The target is an LRAT domain-containing protein from Alteromonadaceae, or possibly one domain of it. The site spans strands, helices and loops, with exposed hydrophobic side chains among polar and charged ones. The binder is a nanobody (VHH).

Target sequence: MKYAAAVDGHSANVEHYPGESAVRVEPLDGAIVCCGIYGVFEHTGIWVDNHIVELHGSGLVKAVSPQRFLAQRSGEQIYVLCDKNLQPLIADQTHSRAIARIFNYIEYDPWQNNCHRFTFQCVTGYSNRVSSFYDFNLALSRFFACRLFWQPAQITA

Starting nanobody: DVQLVESGGGLVQPGGSLRLSCAASGFAFPIDMMGWFRQAPGKEREFIGAIFADDDKPWYAYSEKGRFTISRDNSKNTLYLQMNSLRPEDTAVYYCAAHVQPRSIKSANAYWGQGTLVTVSS

The two are predicted to dock like this:
Amino acid sequence: MKYAAAVDGHSANVEHYPGESAVRVEPLDGAIVCCGIYGVFEHTGIWVDNHIVELHGSGLVKAVSPQRFLAQRSGEQIYVLCDKNLQPLIADQTHSRAIARIFNYIEYDPWQNNCHRFTFQCVTGYSNRVSSFYDFNLALSRFFACRLFWQPAQITA
Amino acid sequence: DVQLVESGGGLVQPGGSLRLSCAASGFAFPIDMMGWFRQAPGKEREFIGAIFADDDKPWYAYSEKGRFTISRDNSKNTLYLQMNSLRPEDTAVYYCAAHVQPRSIKSANAYWGQGTLVTVSS
Repeated sequence: MKYAAAVDGHSANVEHYPGESAVRVEPLDGAIVCCGIYGVFEHTGIWVDNHIVELHGSGLVKAVSPQRFLAQRSGEQIYVLCDKNLQPLIADQTHSRAIARIFNYIEYDPWQNNCHRFTFQCVTGYSNRVSSFYDFNLALSRFFACRLFWQPAQITA
Repeated sequence: DVQLVESGGGLVQPGGSLRLSCAASGFAFPIDMMGWFRQAPGKEREFIGAIFADDDKPWYAYSEKGRFTISRDNSKNTLYLQMNSLRPEDTAVYYCAAHVQPRSIKSANAYWGQGTLVTVSS
């Protein structure tokens, strides 16, 4: 994977960053989701049946409710990654890879084994180094061969 | 001295039922999630489902909600797995697992029981 330098920190391959659209989209199993951390970072995971599978900073792959995914983080909103038609971008084996990893321990390292790399591996099966939200978006845009739209999630209680 | 102790495994004929129990004790931090996993011989570990601390409604792995039911008895701090209409393919070691809420810089946020063997055979 190659990186494109962004002039203002935004990738040309992302049309809607989190917070830039108000149109809600229902996540489906295998959808890619994110929320904010400390107001400056994004945390990513895989949506499965009203829960999110994520690599926690402790190194544990957790399954959490949407409320727990947002707890102790800066965002009030979960976003789902979509194509230009606002349909969730879902690769076939994403759900099964995420489920298979619940309660695995992966030593957390901001540069080598972070939440974005975990999420990317669930989606693609590849162990590419992904160290930032920018790198994550660039890699996924190339994988899905499309522009990316982060839409607020429609979560049914 | 955290403990998760499974019980209720054994030999059962196809079409039968079993109820597994998992008693939790010794946790210094609130349990965030308790769940059931299984591992058949030569297979990868499989997540079955879980109950979260903030919701008594069970959550099940994507594909199987019909034959297995998860419940919890809060008065006894015990998680249950009711398995009905058992098939030979359900033969596995069944594990209870839990994770706690506080962040940890160590790997010890997840706890496992010893496992209980379920054999479905005529």

All structures and binding changes here are computed by a predictive model, and none is measured. Numbering runs sequentially along each chain and follows no antibody scheme.

At the start, the nanobody's framework covers target Ile99, Ile102 and Phe103. CDR2 lies against the region around target His51 and Ala63, CDR1 reaches target Arg68 and Phe103, and CDR3 meets target Ser58, Leu60, Lys62, Arg68 and Phe103. Each mutant makes one replacement in the working design, meaning the best nanobody so far, and is compared with it.

## Mutant 1: Arg103 to Tyr

Changing Arg103 to Tyr in CDR3 is predicted to weaken binding greatly. The arginine has no consistent partner on the target, and the mutant cannot be placed reliably, so contacts do not explain the cost of trading a flexible cation for an aromatic ring. The nanobody keeps Arg103.

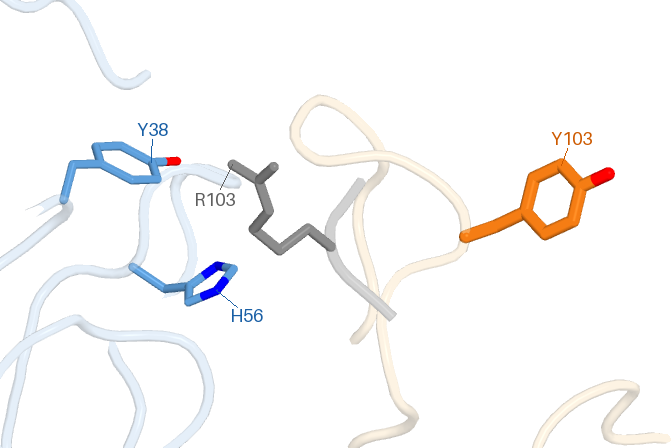
Arg103 to Tyr is overlaid on the earlier pose, with the old side chain gray, the new one orange, and target Tyr38 and His56 blue. Dashes in these pictures mark polar contacts in a single prediction; a bond that most other predictions lack is treated as absent in the text.

## Mutant 2: Asn109 to Tyr

Asn109 to Tyr, also in CDR3, ranks worse. The asparagine hydrogen-bonds to target Ser58, whereas the tyrosine only grazes target Leu60. A new hydrogen bond between binder Tyr62 and target Asp29 does not make up the difference. A short amide probably suits the distance to the serine better than a long phenol, and Asn109 stays.

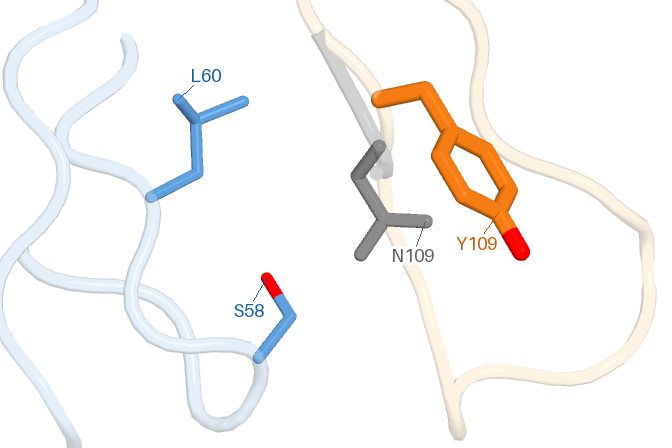
Asn109 to Tyr is shown with target Ser58 and Leu60.

## Mutant 3: His99 to Ile

With His99 changed to Ile in CDR3, the nanobody is predicted to bind far worse. The histidine rests against target Leu60, Lys62 and Phe103, while the mutant has no dependable binding geometry. A beta-branched side chain may be a poor substitute for a flat ring among these residues. The histidine is retained.

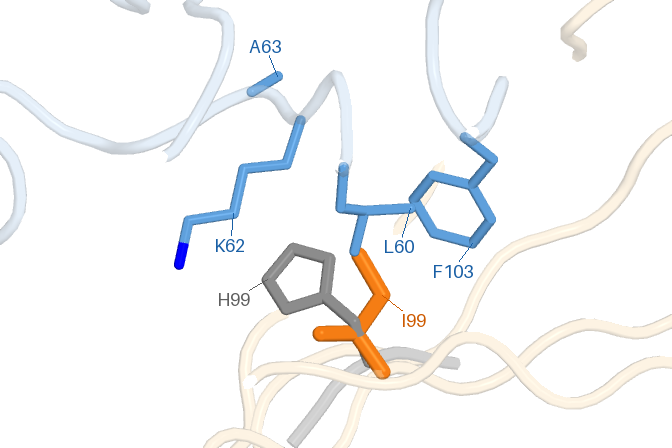
His99 to Ile appears beside target Leu60, Lys62, Ala63 and Phe103.

## Mutant 4: Asp54 to Glu

In CDR2, Asp54 to Glu is predicted to impair binding. The aspartate lies against target Arg68. Glutamate keeps the complementary charge and adds just one methylene, yet the mutant's placement is uncertain, leaving no trustworthy contacts to explain the loss. The working design is unchanged.

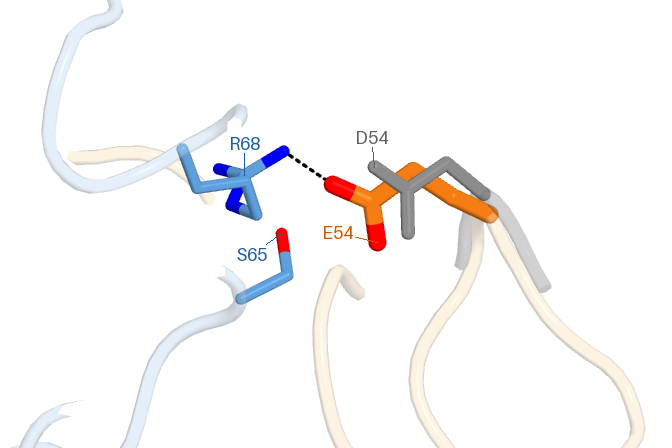
Asp54 to Glu is drawn with target Ser65 and Arg68.

## Mutant 5: Asp54 to Phe

The Asp54 to Phe mutant ranks worse. An aromatic ring could in principle stack on target Arg68, but no convincing complex emerges. Losing the negative charge may contribute, although that cannot be the whole story at this position, since glutamate keeps it and also loses ground. The replacement is dropped.

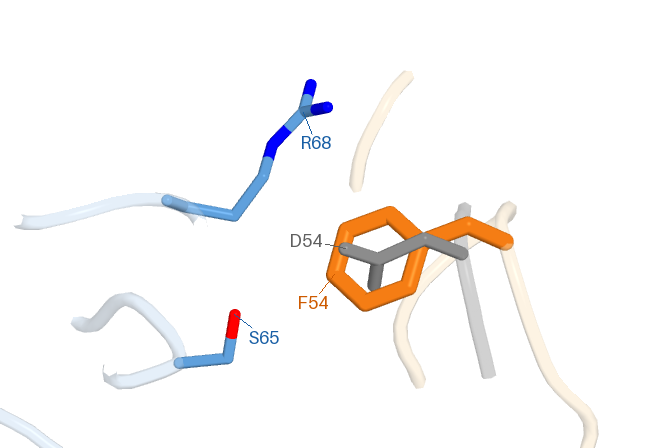
Asp54 to Phe is superimposed on the earlier pose near target Ser65 and Arg68.

## Mutant 6: Ser107 to Glu

Ser107 to Glu in CDR3 is predicted to impair binding severely. The serine makes no lasting contact with the target, and the mutant's position is unresolved. A larger, charged side chain might disturb the loop, but the contacts offer no evidence either way. Ser107 remains.

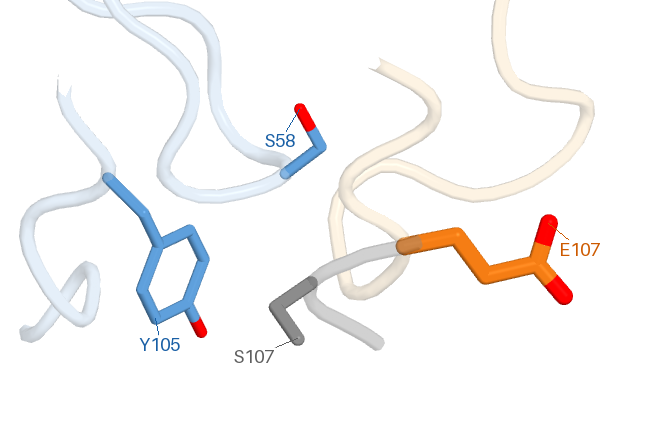
Ser107 to Glu is laid over the earlier pose, with target Ser58 and Tyr105.

## Mutant 7: Lys106 to Ser

Next door in CDR3, Lys106 to Ser ranks much worse. The lysine only brushes target Ser58, and the serine mutant settles into no reliable arrangement. So faint a contact does not account for so large a drop. The starting sequence is still the working design.

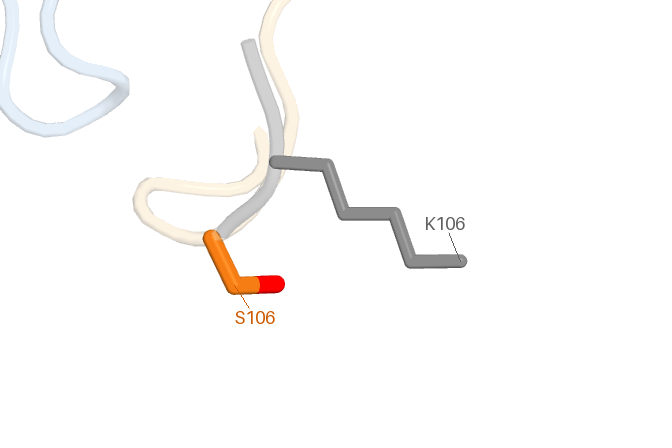
Lys106 to Ser is overlaid on the earlier pose, with no target residue near enough to draw.

## Mutant 8: Phe52 to Leu

Changing Phe52 to Leu in CDR2 is predicted to strengthen binding. The phenylalanine contacts target His51, Ala63 and Val64, and the leucine keeps His51 and Val64 while exchanging Ala63 for Ser65. Nearby, binder Asp54 goes from simply touching target Arg68 to forming a salt bridge with it. Framework Ala61 gains a backbone hydrogen bond to target His95 and a contact with target Ile99.

A smaller side chain that is still hydrophobic plausibly lets this face of the nanobody seat differently. Leu52 enters the working design.

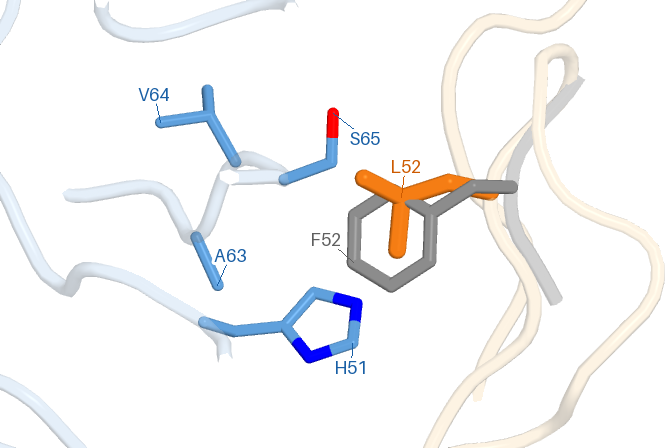
Phe52 to Leu is shown among target His51, Ala63, Val64 and Ser65.

## Mutant 9: Ile105 to Pro

Ile105 to Pro in CDR3 leaves predicted binding about the same. The isoleucine leans on target Ser58, while the proline has no persistent partner. That contact seems to be worth little, and the loop apparently tolerates proline's restricted backbone. With no clear gain, Ile105 stays.

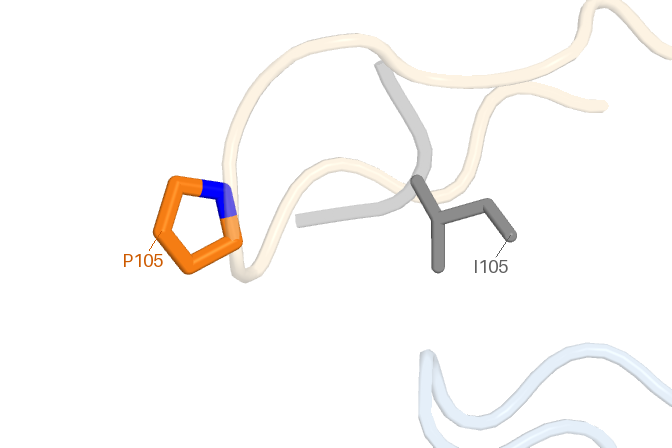
Ile105 to Pro is shown with the old binder laid onto the new pose and no target residue within drawing range.

## Mutant 10: Asp54 to Glu alongside Leu52

On the design carrying Leu52, Asp54 to Glu is predicted to improve binding. Like the aspartate, the glutamate forms a salt bridge with target Arg68, but it also lies along target Ser65 and Arg68 and hydrogen-bonds to the serine's side chain and backbone. Binder Asp55 gains a hydrogen bond to target His51, while binder Leu52 gives up its contact with target Ser65.

The same replacement ranks worse beside binder Phe52, so its value depends on its neighbor. Leucine probably positions CDR2 where the extra reach becomes useful. Glu54 is carried forward.

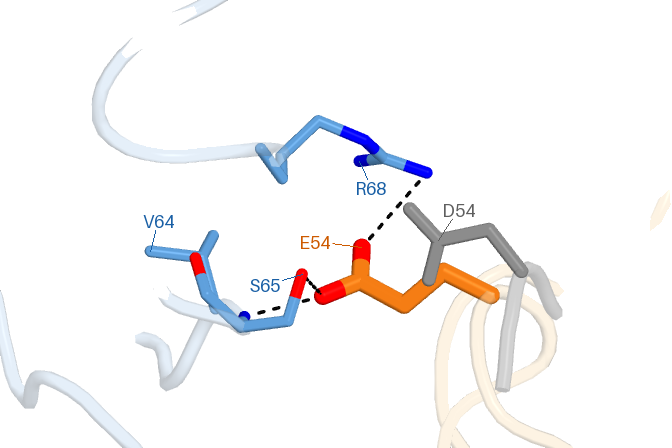
Asp54 to Glu appears with target Val64, Ser65 and Arg68.

## Mutant 11: Ile105 to Pro alongside Glu54

Repeated on the updated working design, Ile105 to Pro ranks about level with it. Here the isoleucine only skims target Gly57 and Ser58, and the proline skims Ser58 alone. Neither seems to contribute much to the interface, and the proline is not adopted.

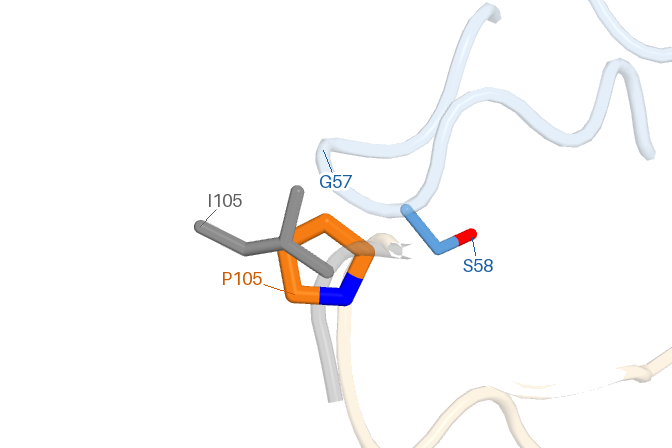
Ile105 to Pro is drawn next to target Gly57 and Ser58.

## Mutant 12: Ala110 to Asn

The Ala110 to Asn mutant in CDR3 is predicted to bind far worse. The alanine lightly touches target Leu60 and Phe103. The asparagine presses on both and hydrogen-bonds to the Phe103 backbone, but binder Trp59 loses its hydrogen bond to the backbone of target Val48, and binder Pro102 leaves target His56.

A larger polar group against two hydrophobic residues may shift the nanobody, so that local gains cost contacts elsewhere. Ala110 is kept.

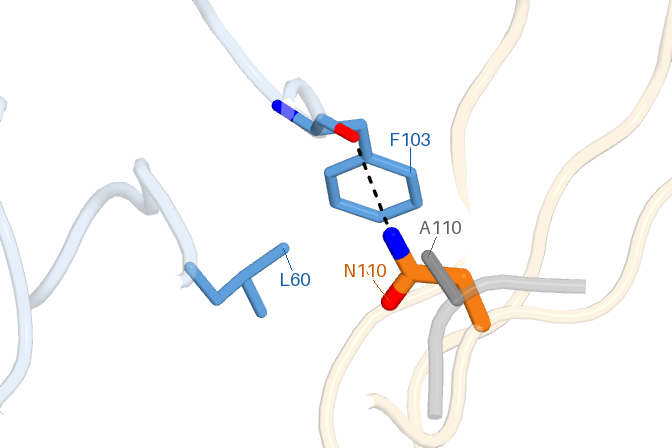
Ala110 to Asn is shown against target Leu60 and Phe103.

## Mutant 13: Lys106 to Asn

Lys106 to Asn in CDR3 ranks better. The lysine has no stable target contact in this design, and the asparagine merely grazes target Ser58. Binder Asp32 loses its salt bridge to target Arg68, and binder Pro102 its contact with target His56, so the contacts do not explain the gain.

Removing the charge is not a sufficient explanation either, given serine's result in the starting design. Asparagine's backbone preferences or the altered CDR2 could matter. Asn106 joins the working design.

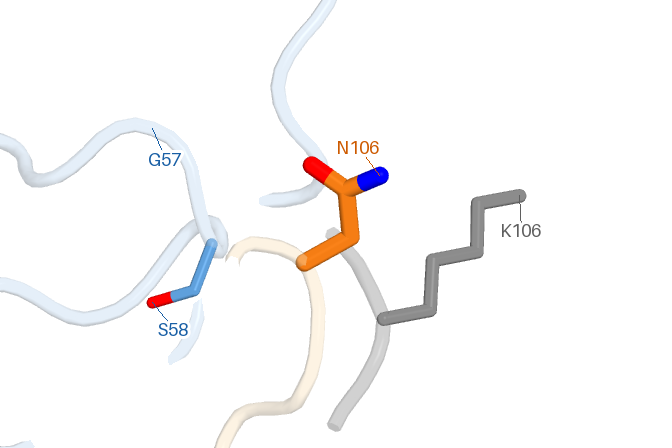
Lys106 to Asn is shown near target Gly57 and Ser58, with the old binder laid onto the new pose.

## Mutant 14: Met33 to Leu

In CDR1, Met33 to Leu is predicted to weaken binding sharply. Both side chains contact target Ala63 and Phe103, but their surroundings differ. Binder Phe37 loses target Ile102, binder Leu52 moves from target Val64 to Ser65, and binder Glu54 loses its hydrogen bond to that serine's backbone. Binder Trp59 does gain a hydrogen bond to target His51.

Branched leucine probably displaces neighbors that slender, flexible methionine accommodates. Met33 stays.

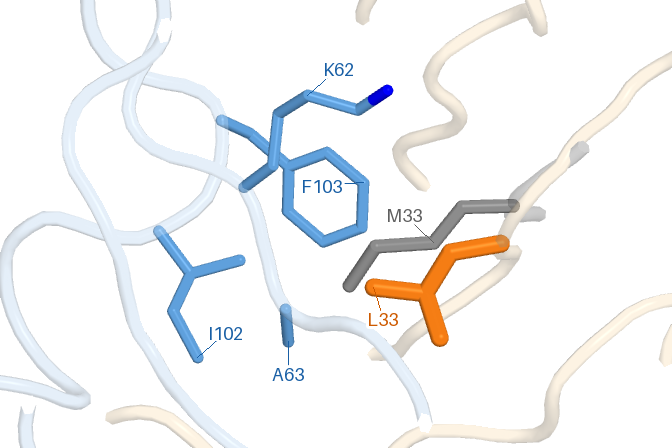
Met33 to Leu appears among target Lys62, Ala63, Ile102 and Phe103.

## Mutant 15: Ala98 to Gly

Changing Ala98 to Gly at the base of CDR3 gives a mutant predicted to bind worse. Either residue makes only marginal contact with target Phe103, and binder Ala110 actually gains contact with that ring. The cause may instead be greater backbone freedom or poorer packing within the nanobody. The alanine is retained.

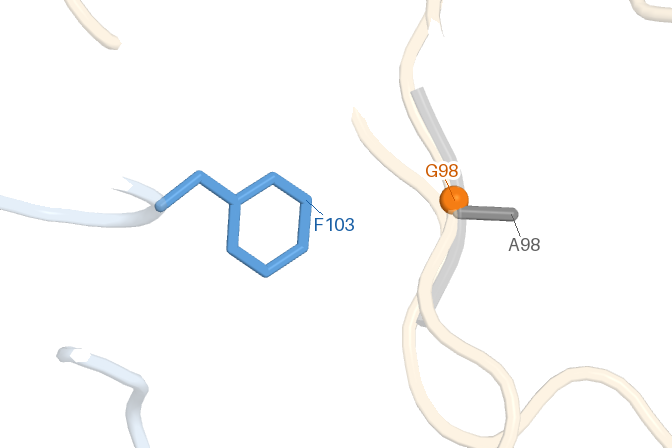
Ala98 to Gly is drawn with target Phe103.

## Mutant 16: Leu52 to Asn

Leu52 to Asn in CDR2 ranks far worse. Leucine's packing against target His51 and Val64 gives way to a hydrogen bond with His51. Binder Glu54 loses its packing and backbone hydrogen bond with target Ser65, and binder Phe47 loses target Ile99, although binder Asp32 regains its salt bridge to target Arg68.

Leucine and asparagine are similar in size, which suggests that this position needs hydrophobic character as well as modest bulk. Leu52 remains.

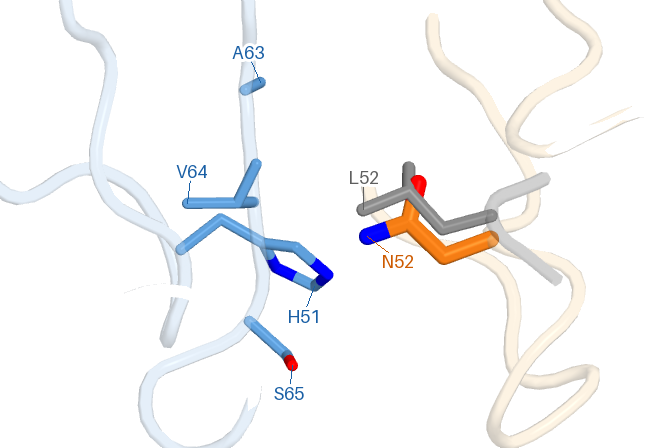
Leu52 to Asn is shown with target His51, Ala63, Val64 and Ser65.

## Mutant 17: Ala108 to Trp

Ala108 to Trp in CDR3 is predicted to impair binding heavily. Both residues sit against target Tyr105, so the indole finds no new partner. Meanwhile binder Trp59 parts from target Val53, and binder Ala110 from target Leu60. The added bulk may lever the nanobody out of position, and the replacement is discarded.

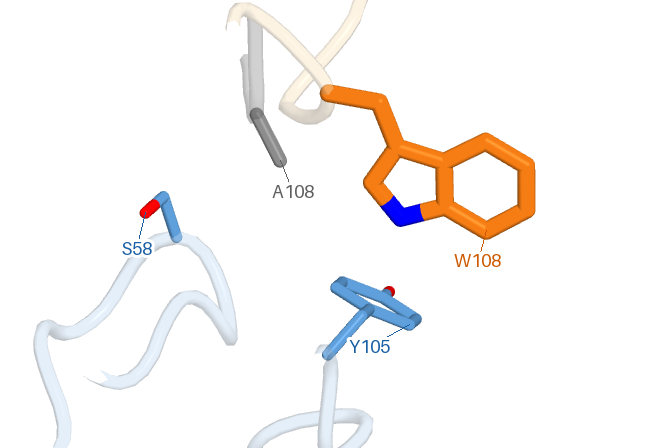
Ala108 to Trp appears beside target Ser58 and Tyr105.

## Mutant 18: His99 to Tyr

Predicted binding is essentially unchanged by His99 to Tyr in CDR3. The tyrosine meets the same target residues as the histidine: Leu60, Lys62 and Phe103. Binder Asp32 recovers its salt bridge to target Arg68, and binder Pro102 its contact with target His56, without net benefit. Together with the isoleucine result, this suggests that a flat ring is the useful feature. His99 stays.

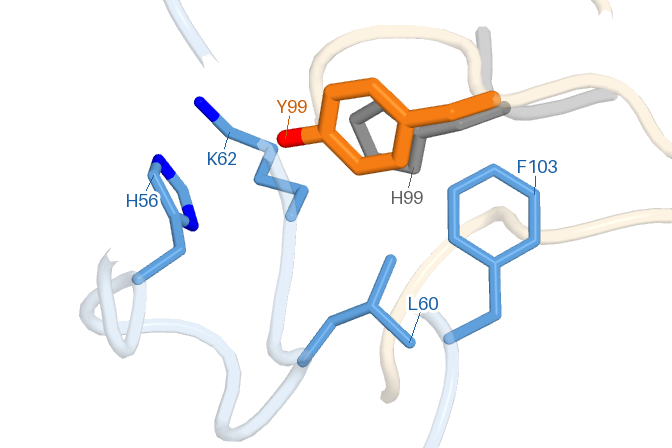
His99 to Tyr is drawn among target His56, Leu60, Lys62 and Phe103.

## The final design

The best design overall combines Phe52 to Leu, Asp54 to Glu and Lys106 to Asn. It ranks far better than the start, and its interface is predicted with confidence.

Final nanobody: DVQLVESGGGLVQPGGSLRLSCAASGFAFPIDMMGWFRQAPGKEREFIGAILAEDDKPWYAYSEKGRFTISRDNSKNTLYLQMNSLRPEDTAVYYCAAHVQPRSINSANAYWGQGTLVTVSS

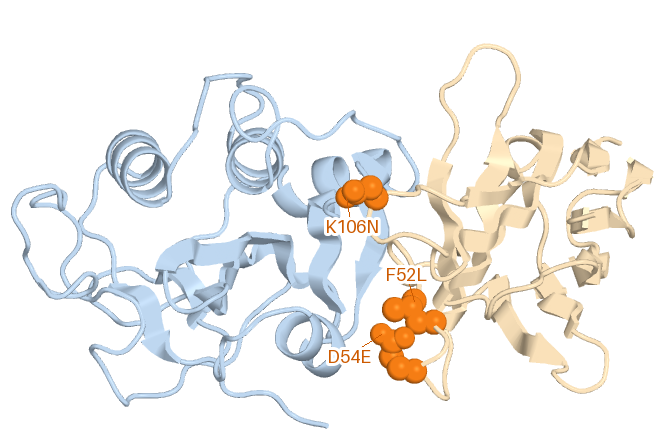
The whole final complex is shown with the target pale blue, the binder pale orange, and the side chains that differ from the start as orange spheres.

## What this target wants

The predictions favor broad hydrophobic coverage of target Ile99, Ile102 and Phe103, supplied by binder Met33, Phe37, Phe47, Trp59, Ala61, Ala97 and Trp112. Binder Trp59 also spans the surface around target Val48, His51 and Val53. Of these binder positions only 33 is tested, and it prefers methionine to leucine, so the case for the others rests on modelled contacts.

In CDR2, the favored pairing is a medium aliphatic side chain at 52, against target His51 and Val64, with glutamate at 54 reaching target Ser65 and Arg68. That glutamate is predicted to help beside leucine and to hurt beside phenylalanine. In CDR3, the predictions favor histidine or tyrosine at 99, alanine at 98, 108 and 110, and asparagine at 109 and, for unclear reasons, 106.

They argue against a polar amide at binder position 52, isoleucine at 99, glycine at 98 and extra bulk at 108 through 110, even when a replacement adds a hydrogen bond. Loop residues with little target contact also call for care: binder position 105 tolerates proline, but tyrosine at 103, serine at 106 and glutamate at 107 are each predicted to weaken the starting design's binding greatly.